Biochemist: Which surface does the antibody cover? The target is a pentapeptide repeat-containing protein from Nocardiopsis, possibly just one domain.

Target: MVGSCLRGAYLNAAWMHETDLRESDLSGVWFGPGEASGTTVFKEAKILGCTVTGAGGWVRGTVDVGTEREPRVIGGPELAEWFRDNGAPDVRVVIGDGCTIA

Starting Fv: VH: EVKLEESGGGLVQPGGSMKLSCAASGFTSDISIDNWVRQSPEKGLEWVAEITSPALNSAIYYAESVKERFTILRDDSKSSVYLQMNSLRAEDTGIYYCSRIEFTPPGGKEDRRDVWGAGTTVTVSS VL: DIQMTQSPTSLSASVGETVTITCRTSENIQGFLTWYQQKQGKSPQVLVYNADKLADGVPSRFSGSGSGTQYSLKINSLQPEDFGTYYCQHSFDLPKTFGGGTKLEIK

Here is the predicted structure of the unmutated complex.
Amino acid sequence: MVGSCLRGAYLNAAWMHETDLRESDLSGVWFGPGEASGTTVFKEAKILGCTVTGAGGWVRGTVDVGTEREPRVIGGPELAEWFRDNGAPDVRVVIGDGCTIA
Amino acid sequence: EVKLEESGGGLVQPGGSMKLSCAASGFTSDISIDNWVRQSPEKGLEWVAEITSPALNSAIYYAESVKERFTILRDDSKSSVYLQMNSLRAEDTGIYYCSRIEFTPPGGKEDRRDVWGAGTTVTVSS
Amino acid sequence: DIQMTQSPTSLSASVGETVTITCRTSENIQGFLTWYQQKQGKSPQVLVYNADKLADGVPSRFSGSGSGTQYSLKINSLQPEDFGTYYCQHSFDLPKTFGGGTKLEIK
Repeated sequence: MVGSCLRGAYLNAAWMHETDLRESDLSGVWFGPGEASGTTVFKEAKILGCTVTGAGGWVRGTVDVGTEREPRVIGGPELAEWFRDNGAPDVRVVIGDGCTIA
Repeated sequence: EVKLEESGGGLVQPGGSMKLSCAASGFTSDISIDNWVRQSPEKGLEWVAEITSPALNSAIYYAESVKERFTILRDDSKSSVYLQMNSLRAEDTGIYYCSRIEFTPPGGKEDRRDVWGAGTTVTVSS
Repeated sequence: DIQMTQSPTSLSASVGETVTITCRTSENIQGFLTWYQQKQGKSPQVLVYNADKLADGVPSRFSGSGSGTQYSLKINSLQPEDFGTYYCQHSFDLPKTFGGGTKLEIK
């Protein structure tokens, strides 16, 4: 996924399960609306070294911001802080699993 | 300039069937969520069904009260969304609106437009 | 299902007053809330989405606020055209339930 442009893309939960996105350009990515049916769901997706400048939208779940030898899985408020610290203060992270998509 | 227009409502007997249409025009984004919402004096506004565009994985959801009796369909070649209603009951009586949330999120920001049709009336009565 | 409780059920106010309508939810909906205005004989029109974002074309006298389980719609300097019924709706989970409405009458 290195050098991929995902501008305007949304991500589906099945794609993000342990997906390796390290070093990808996610600048300006939209992670989905404030609607249950469109929110991006991560399950320990690897994102170390991603560029996320100007990304926005809503995210659920967890990412791994560590290395293969020292994984660091984060979600909730900690993930929201990670997005703020990495140039994406407009990304909102859902706390807990409030979405019941059948 | 964007517009949704419902049609197909009318009087129907309990147990009957009816198909509602929602014709869309003027939309420029392929990222959308389409809903049917009904309104009655007794229940107020009630979400009925949802279908998302292919950009949001073409998902379909129903309110429990209509599940297995109603089917939402999207036909992009006709710019239309439909609601097939079977086994109709008196409590299905109301004004049926289609609505669309259109998203244009340039630069990672959510920019959205909520559009509602004027509604079509469904009356389920003997 | 997430229950949406609006208050008051109805209110009367004079032109120029400021009013606040509230919406309480049975679960934390984390800002996944939309406010609608419905004038008699018309379909609902969006006022505020994502709890505090004003929809295009909506006058700045309207504002939304809140988080968690408590949300508010505020109307400053009430105008005659503001009478009608106001609804909240969540989109945090399915079904996307509406509040029961608040009828605003202008004295």

Structural biologist: Mostly loops, around P33 to S37 and the C-terminal tail, plus W30 and the strand residues W58, R60 and V94. Target residues are unprefixed, H: and L: mark the heavy and light chains, and numbering is sequential along each. All structures and binding outcomes here are computed, not measured. Each mutant is compared with the best design so far, the reference.

Biochemist: Take Q to L at position L:30 and L to F at L:94.

Structural biologist: L:Q30 packs against V94 and I95 and hydrogen-bonds to the I95 backbone; L:L94 touches I101. The mutant underperforms in silico. Leucine cannot make that bond, which may contribute, and L:F94 lies against A36 instead.

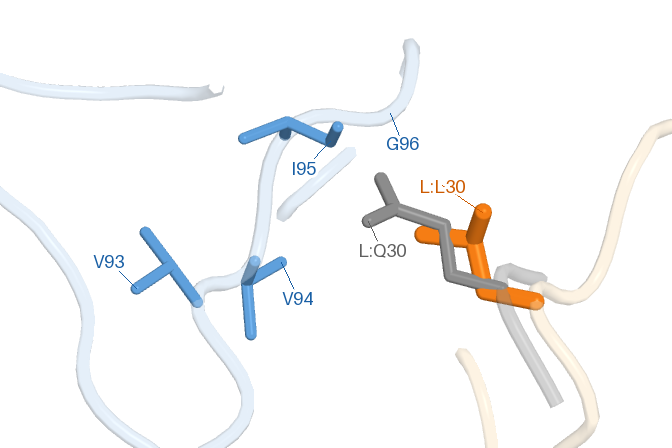
Q to L at L:30 near V94 and I95, with the old side chain gray, the new one orange and target residues blue. Each close-up shows one of several predicted models, with close polar atoms joined by dashes; the text counts only contacts that most of the models share.

Biochemist: P to I at H:54, N to H at H:57, and F to T at L:92?

Structural biologist: H:P54 has no steady contact and H:N57 grazes N12, while L:F92 packs on V94 and G98, its backbone bonding to R60. This ranks lower. H:H57 gains a bond to the A13 backbone, but L:T92 loses the packing, perhaps the greater cost.

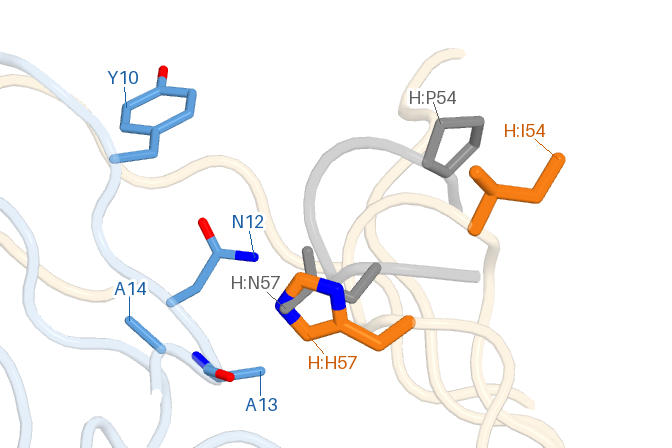
N to H at H:57 and P to I at H:54, near N12 and A13.

Biochemist: P to K at H:54, G to S at H:107, and F to A at L:92?

Structural biologist: H:G107 only brushes G28 and G54; the others sit as before. Binding is predicted to weaken. The heavy-chain contacts are unchanged, while L:A92 hardly reaches the target, suggesting the ring matters.

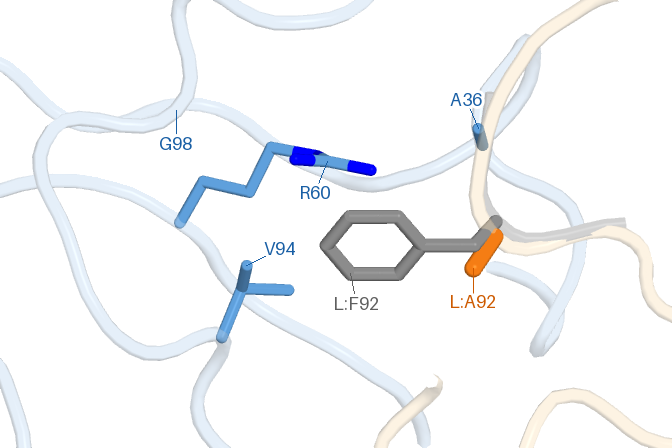
F to A at L:92, near R60, V94 and G98.

Biochemist: D to N at H:30 with N to I at L:50?

Structural biologist: H:D30 has no stable contact, and L:N50 skims G34. The pair outperforms in silico and becomes the reference. L:I50 now rests on W58, and burying a nonpolar side chain against tryptophan plausibly helps, though neither substitution appears alone. L:D93 loses its hold on T100.

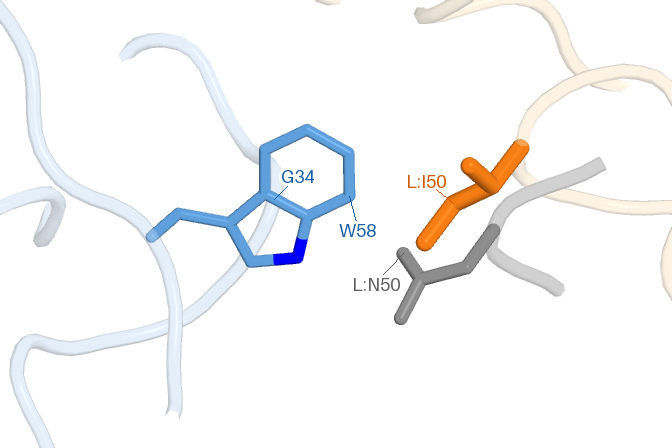
N to I at L:50, beside G34 and W58.

Biochemist: P to F at H:106, D to E at H:111, and D to A at L:93?

Structural biologist: Neither heavy-chain residue engages the target, and L:D93 now just grazes A36, C99 and T100. The combination is predicted to strengthen binding, so the reference takes all three. L:A93 packs on G98, L:L94 gains a backbone bond to T100, and H:E110 settles against W30. Removing an unpaired charge may let CDR-L3 sit closer, but the CDR-H3 substitutions could contribute indirectly.

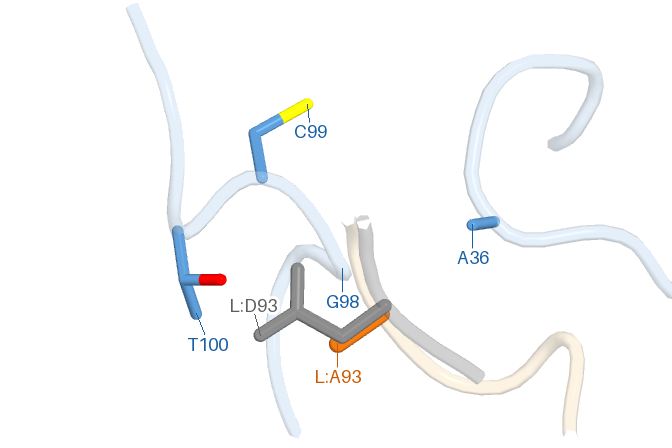
D to A at L:93, near G98, C99 and T100.

Biochemist: E to F at H:50, A to S at H:55, and L to D at H:56?

Structural biologist: H:E50 hydrogen-bonds to S37, the H:A55 backbone bonds to N12, and H:L56 packs on N12. The mutant ranks far lower. The pose shifts, bringing H:F50 to I95 and breaking the salt bridge from H:K109 to D90. Those CDR-H2 contacts may help orient the antibody.

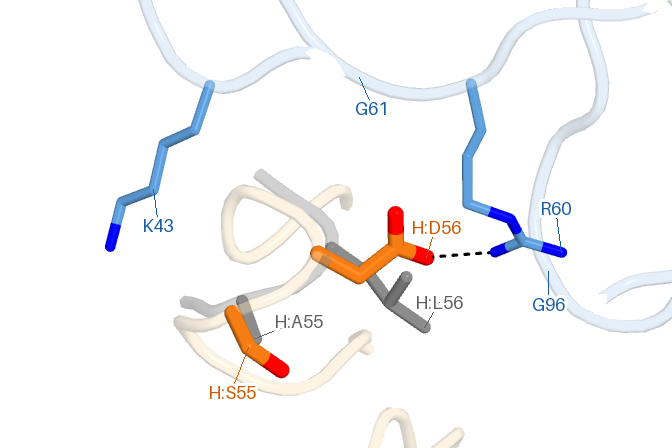
L to D at H:56 and A to S at H:55 near R60, G61 and G96, with the old binder laid onto the new pose.

Biochemist: E to A at H:50, L to D at H:56, and F to D at L:32?

Structural biologist: Besides the S37 and N12 contacts, this involves L:F32, which lies against G34, E35, W58 and V94. It is predicted to be severely damaging. No reliable pose emerges, so I can only suspect that aspartate suits neither nonpolar site, especially beside the acidic E35.

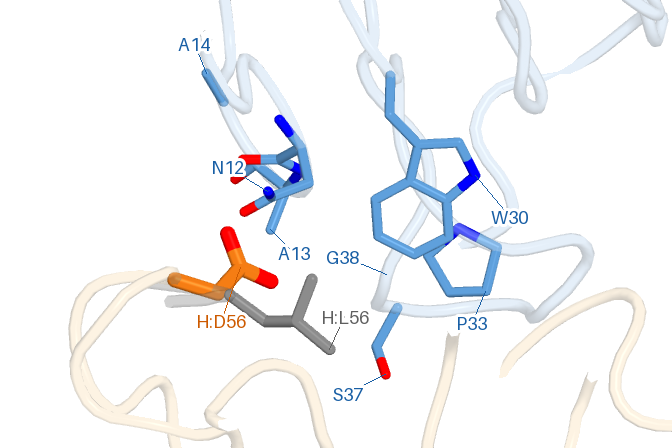
L to D at H:56 near N12 and A13, with the mutant laid onto the earlier design's pose.

Biochemist: S to A at L:91, A to D at L:93, and L to N at L:94?

Structural biologist: L:S91 bonds to A36 through its backbone, and L:A93 touches G98. L:L94 packs on A36, with backbone bonds to G98 and T100. This one underperforms in silico. The L:91 bond survives, but the other two residues let go of the tail, probably loosening CDR-L3.

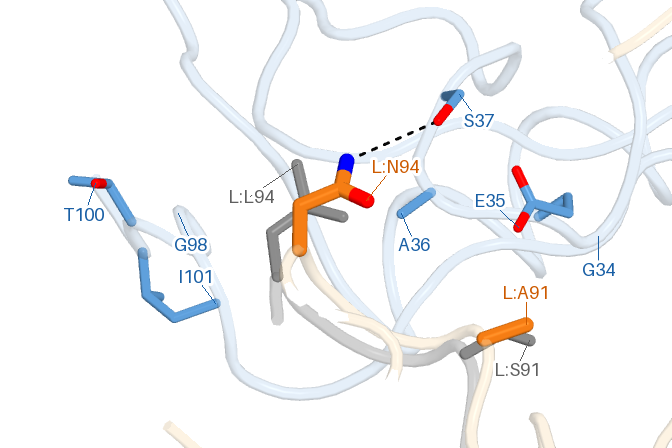
L to N at L:94 and S to A at L:91, near A36, S37 and T100.

Biochemist: P to S at H:105, with L to N at L:94?

Structural biologist: H:P105 rests on Y10 and W30; L:L94 holds A36 and the tail. The prediction is much weaker binding. H:S105 keeps its neighbours and adds a backbone bond to Y10, while L:N94 trades its contacts for a bond to S37. Losing proline's rigidity may compound losing the tail.

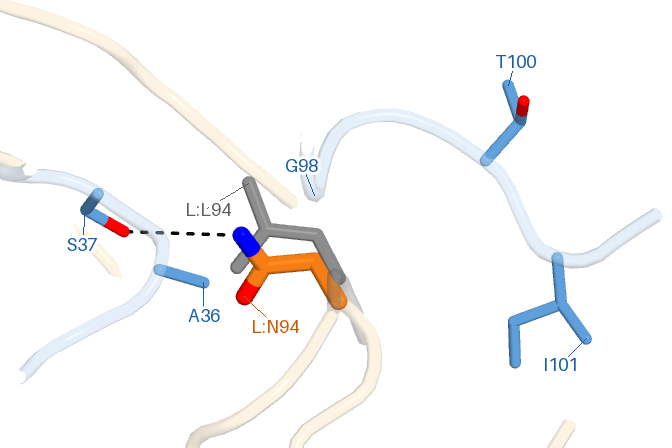
L to N at L:94, near A36, S37 and T100.

Biochemist: K to N at L:53, A to T at L:93, and L to N at L:94?

Structural biologist: L:K53 has no steady partner, while the other two contact the tail. The mutant ranks lower. L:T93 merely brushes A36 and L:N94 holds nothing, again pointing to CDR-L3.

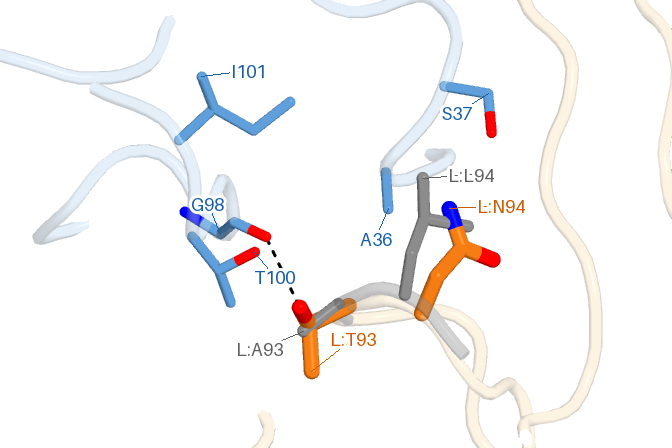
L to N at L:94 and A to T at L:93, near A36, G98 and T100.

Biochemist: G to D at H:108 and L to G at L:94?

Structural biologist: H:G108 skims D90 and the loop from G54 to G57; L:L94 sits as before. Together they underperform badly in silico. H:D108 likely repels nearby D90, the H:K109 salt bridge disappears, and L:G94 loses contact.

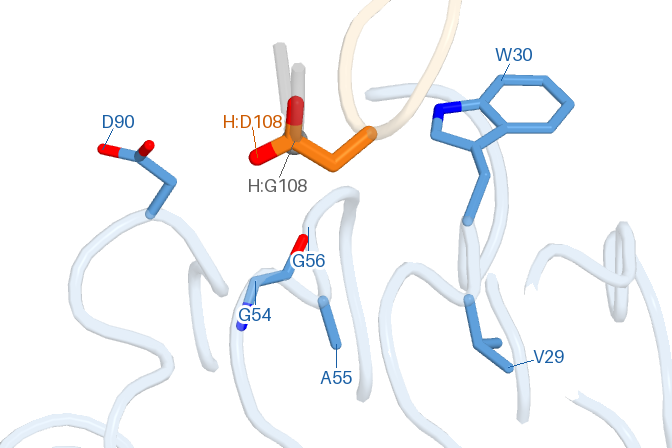
G to D at H:108, near G54, G56 and D90.

Biochemist: F to D at H:103 and F to K at L:92?

Structural biologist: H:F103 packs on W30 and P33, and L:F92 contacts V94 and R60. These are predicted to be highly damaging. H:D103 hydrogen-bonds to W30 and L:K92 to the I95 backbone, but the R60 bond goes. Charged groups probably pay heavily for burial against these nonpolar patches.

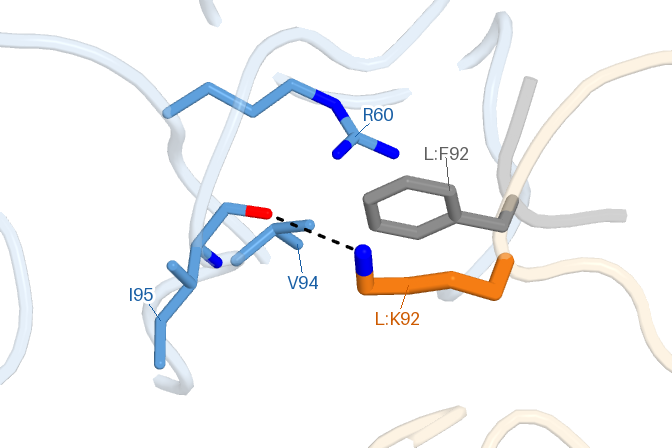
F to K at L:92, near R60, V94 and I95.

Biochemist: E to L at H:50 and E to V at H:110?

Structural biologist: H:E50 bonds to S37; H:E110 packs against and bonds to W30, and forms a salt bridge with R92. The mutant ranks much lower. The replacements still touch S37 and W30 respectively, but packing apparently cannot replace those polar interactions.

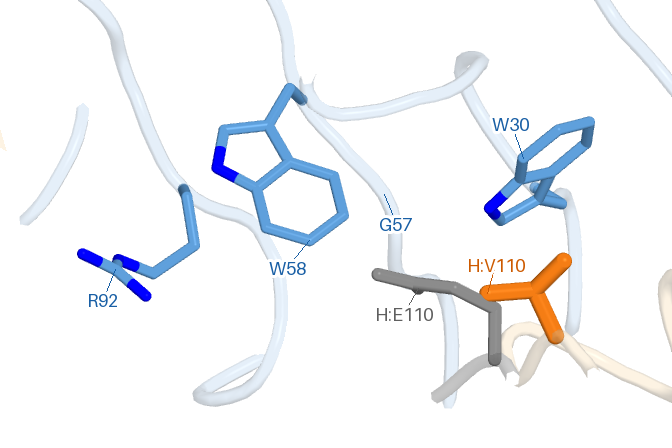
E to V at H:110, near W30 and R92.

Biochemist: G to Y at H:108 and F to V at L:92?

Structural biologist: The glycine lies lightly by D90 and the G54 loop, the phenylalanine against V94. Predicted binding weakens. H:Y108 packs on G54 and D90, but the H:K109 salt bridge is lost, perhaps through crowding. L:V92 keeps the R60 bond without reaching V94.

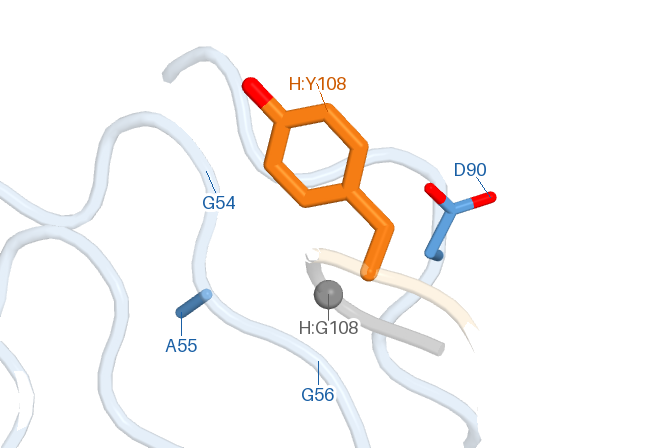
G to Y at H:108, near G54 and D90.

Biochemist: L to Y at H:56, F to L at H:103, and I to L at L:50?

Structural biologist: H:L56 touches N12, H:F103 covers W30 and P33, and L:I50 meets G34 and W58. In silico, the mutant underperforms substantially. All those contacts persist, and H:Y56 adds A13, P33 and G38. L:L94 slips from A36 and T100, but the contacts don't clearly explain so large a drop.

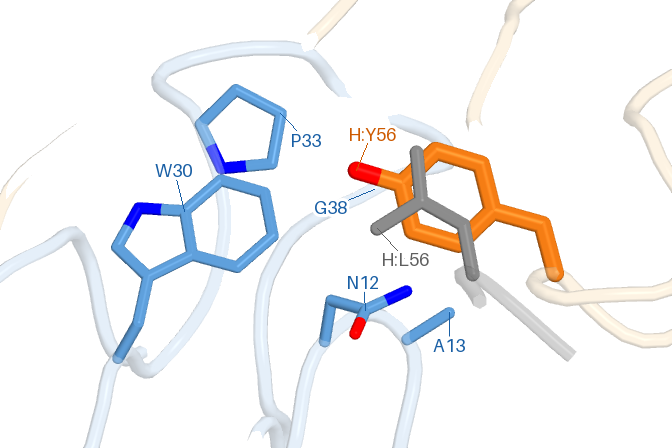
L to Y at H:56, near N12, A13, P33 and G38.

Biochemist: K to Y at H:109 and L to H at L:94?

Structural biologist: H:K109 pairs with D90, and L:L94 holds A36, G98 and T100. This ranks lower. H:Y109 offers D90 a hydrogen bond without the charge, and L:H94 retains only A36; either loss could be responsible.

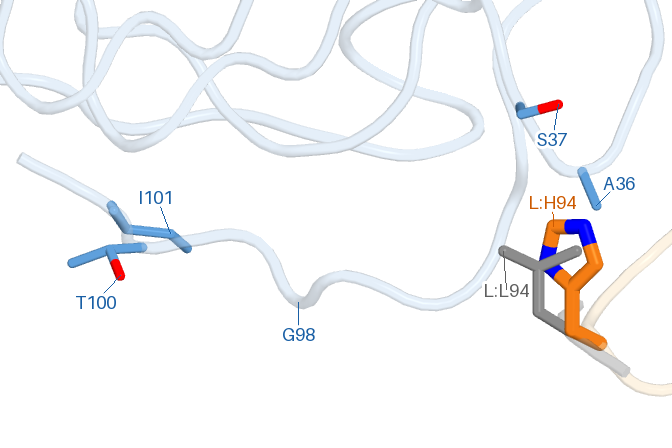
L to H at L:94, near A36, G98 and T100.

Biochemist: Which design is best overall?

Structural biologist: The reference carrying H:N30, H:F106, H:E111, L:I50 and L:A93. It ranks far higher than the start, with moderate confidence in its predicted interface.

Its sequence: VH: EVKLEESGGGLVQPGGSMKLSCAASGFTSNISIDNWVRQSPEKGLEWVAEITSPALNSAIYYAESVKERFTILRDDSKSSVYLQMNSLRAEDTGIYYCSRIEFTPFGGKEERRDVWGAGTTVTVSS VL: DIQMTQSPTSLSASVGETVTITCRTSENIQGFLTWYQQKQGKSPQVLVYIADKLADGVPSRFSGSGSGTQYSLKINSLQPEDFGTYYCQHSFALPKTFGGGTKLEIK

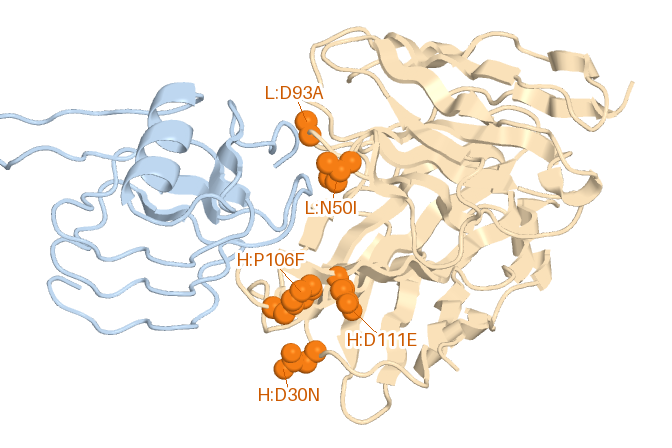
The whole final complex, target pale blue and binder pale orange, with side chains that differ from the start as orange spheres.

Biochemist: So what does this target want?

Structural biologist: The predictions favor nonpolar cover: H:F103 and H:P105 on W30, L:F32 and L:I50 on W58, and L:F92 on V94. They favor small L:A93 beside L:L94, with backbone bonds to the tail, and leucine at H:56 against N12. Polar partners fit elsewhere: H:E50 for S37, L:Q30 for the I95 backbone, H:K109 for D90, H:E110 for R92 and H:R112 for E35.

They disfavor charges on the nonpolar patches, acid or bulk at H:108, and exchanging established polar bonds for packing. Since substitutions always come in groups, each single-position preference remains an inference.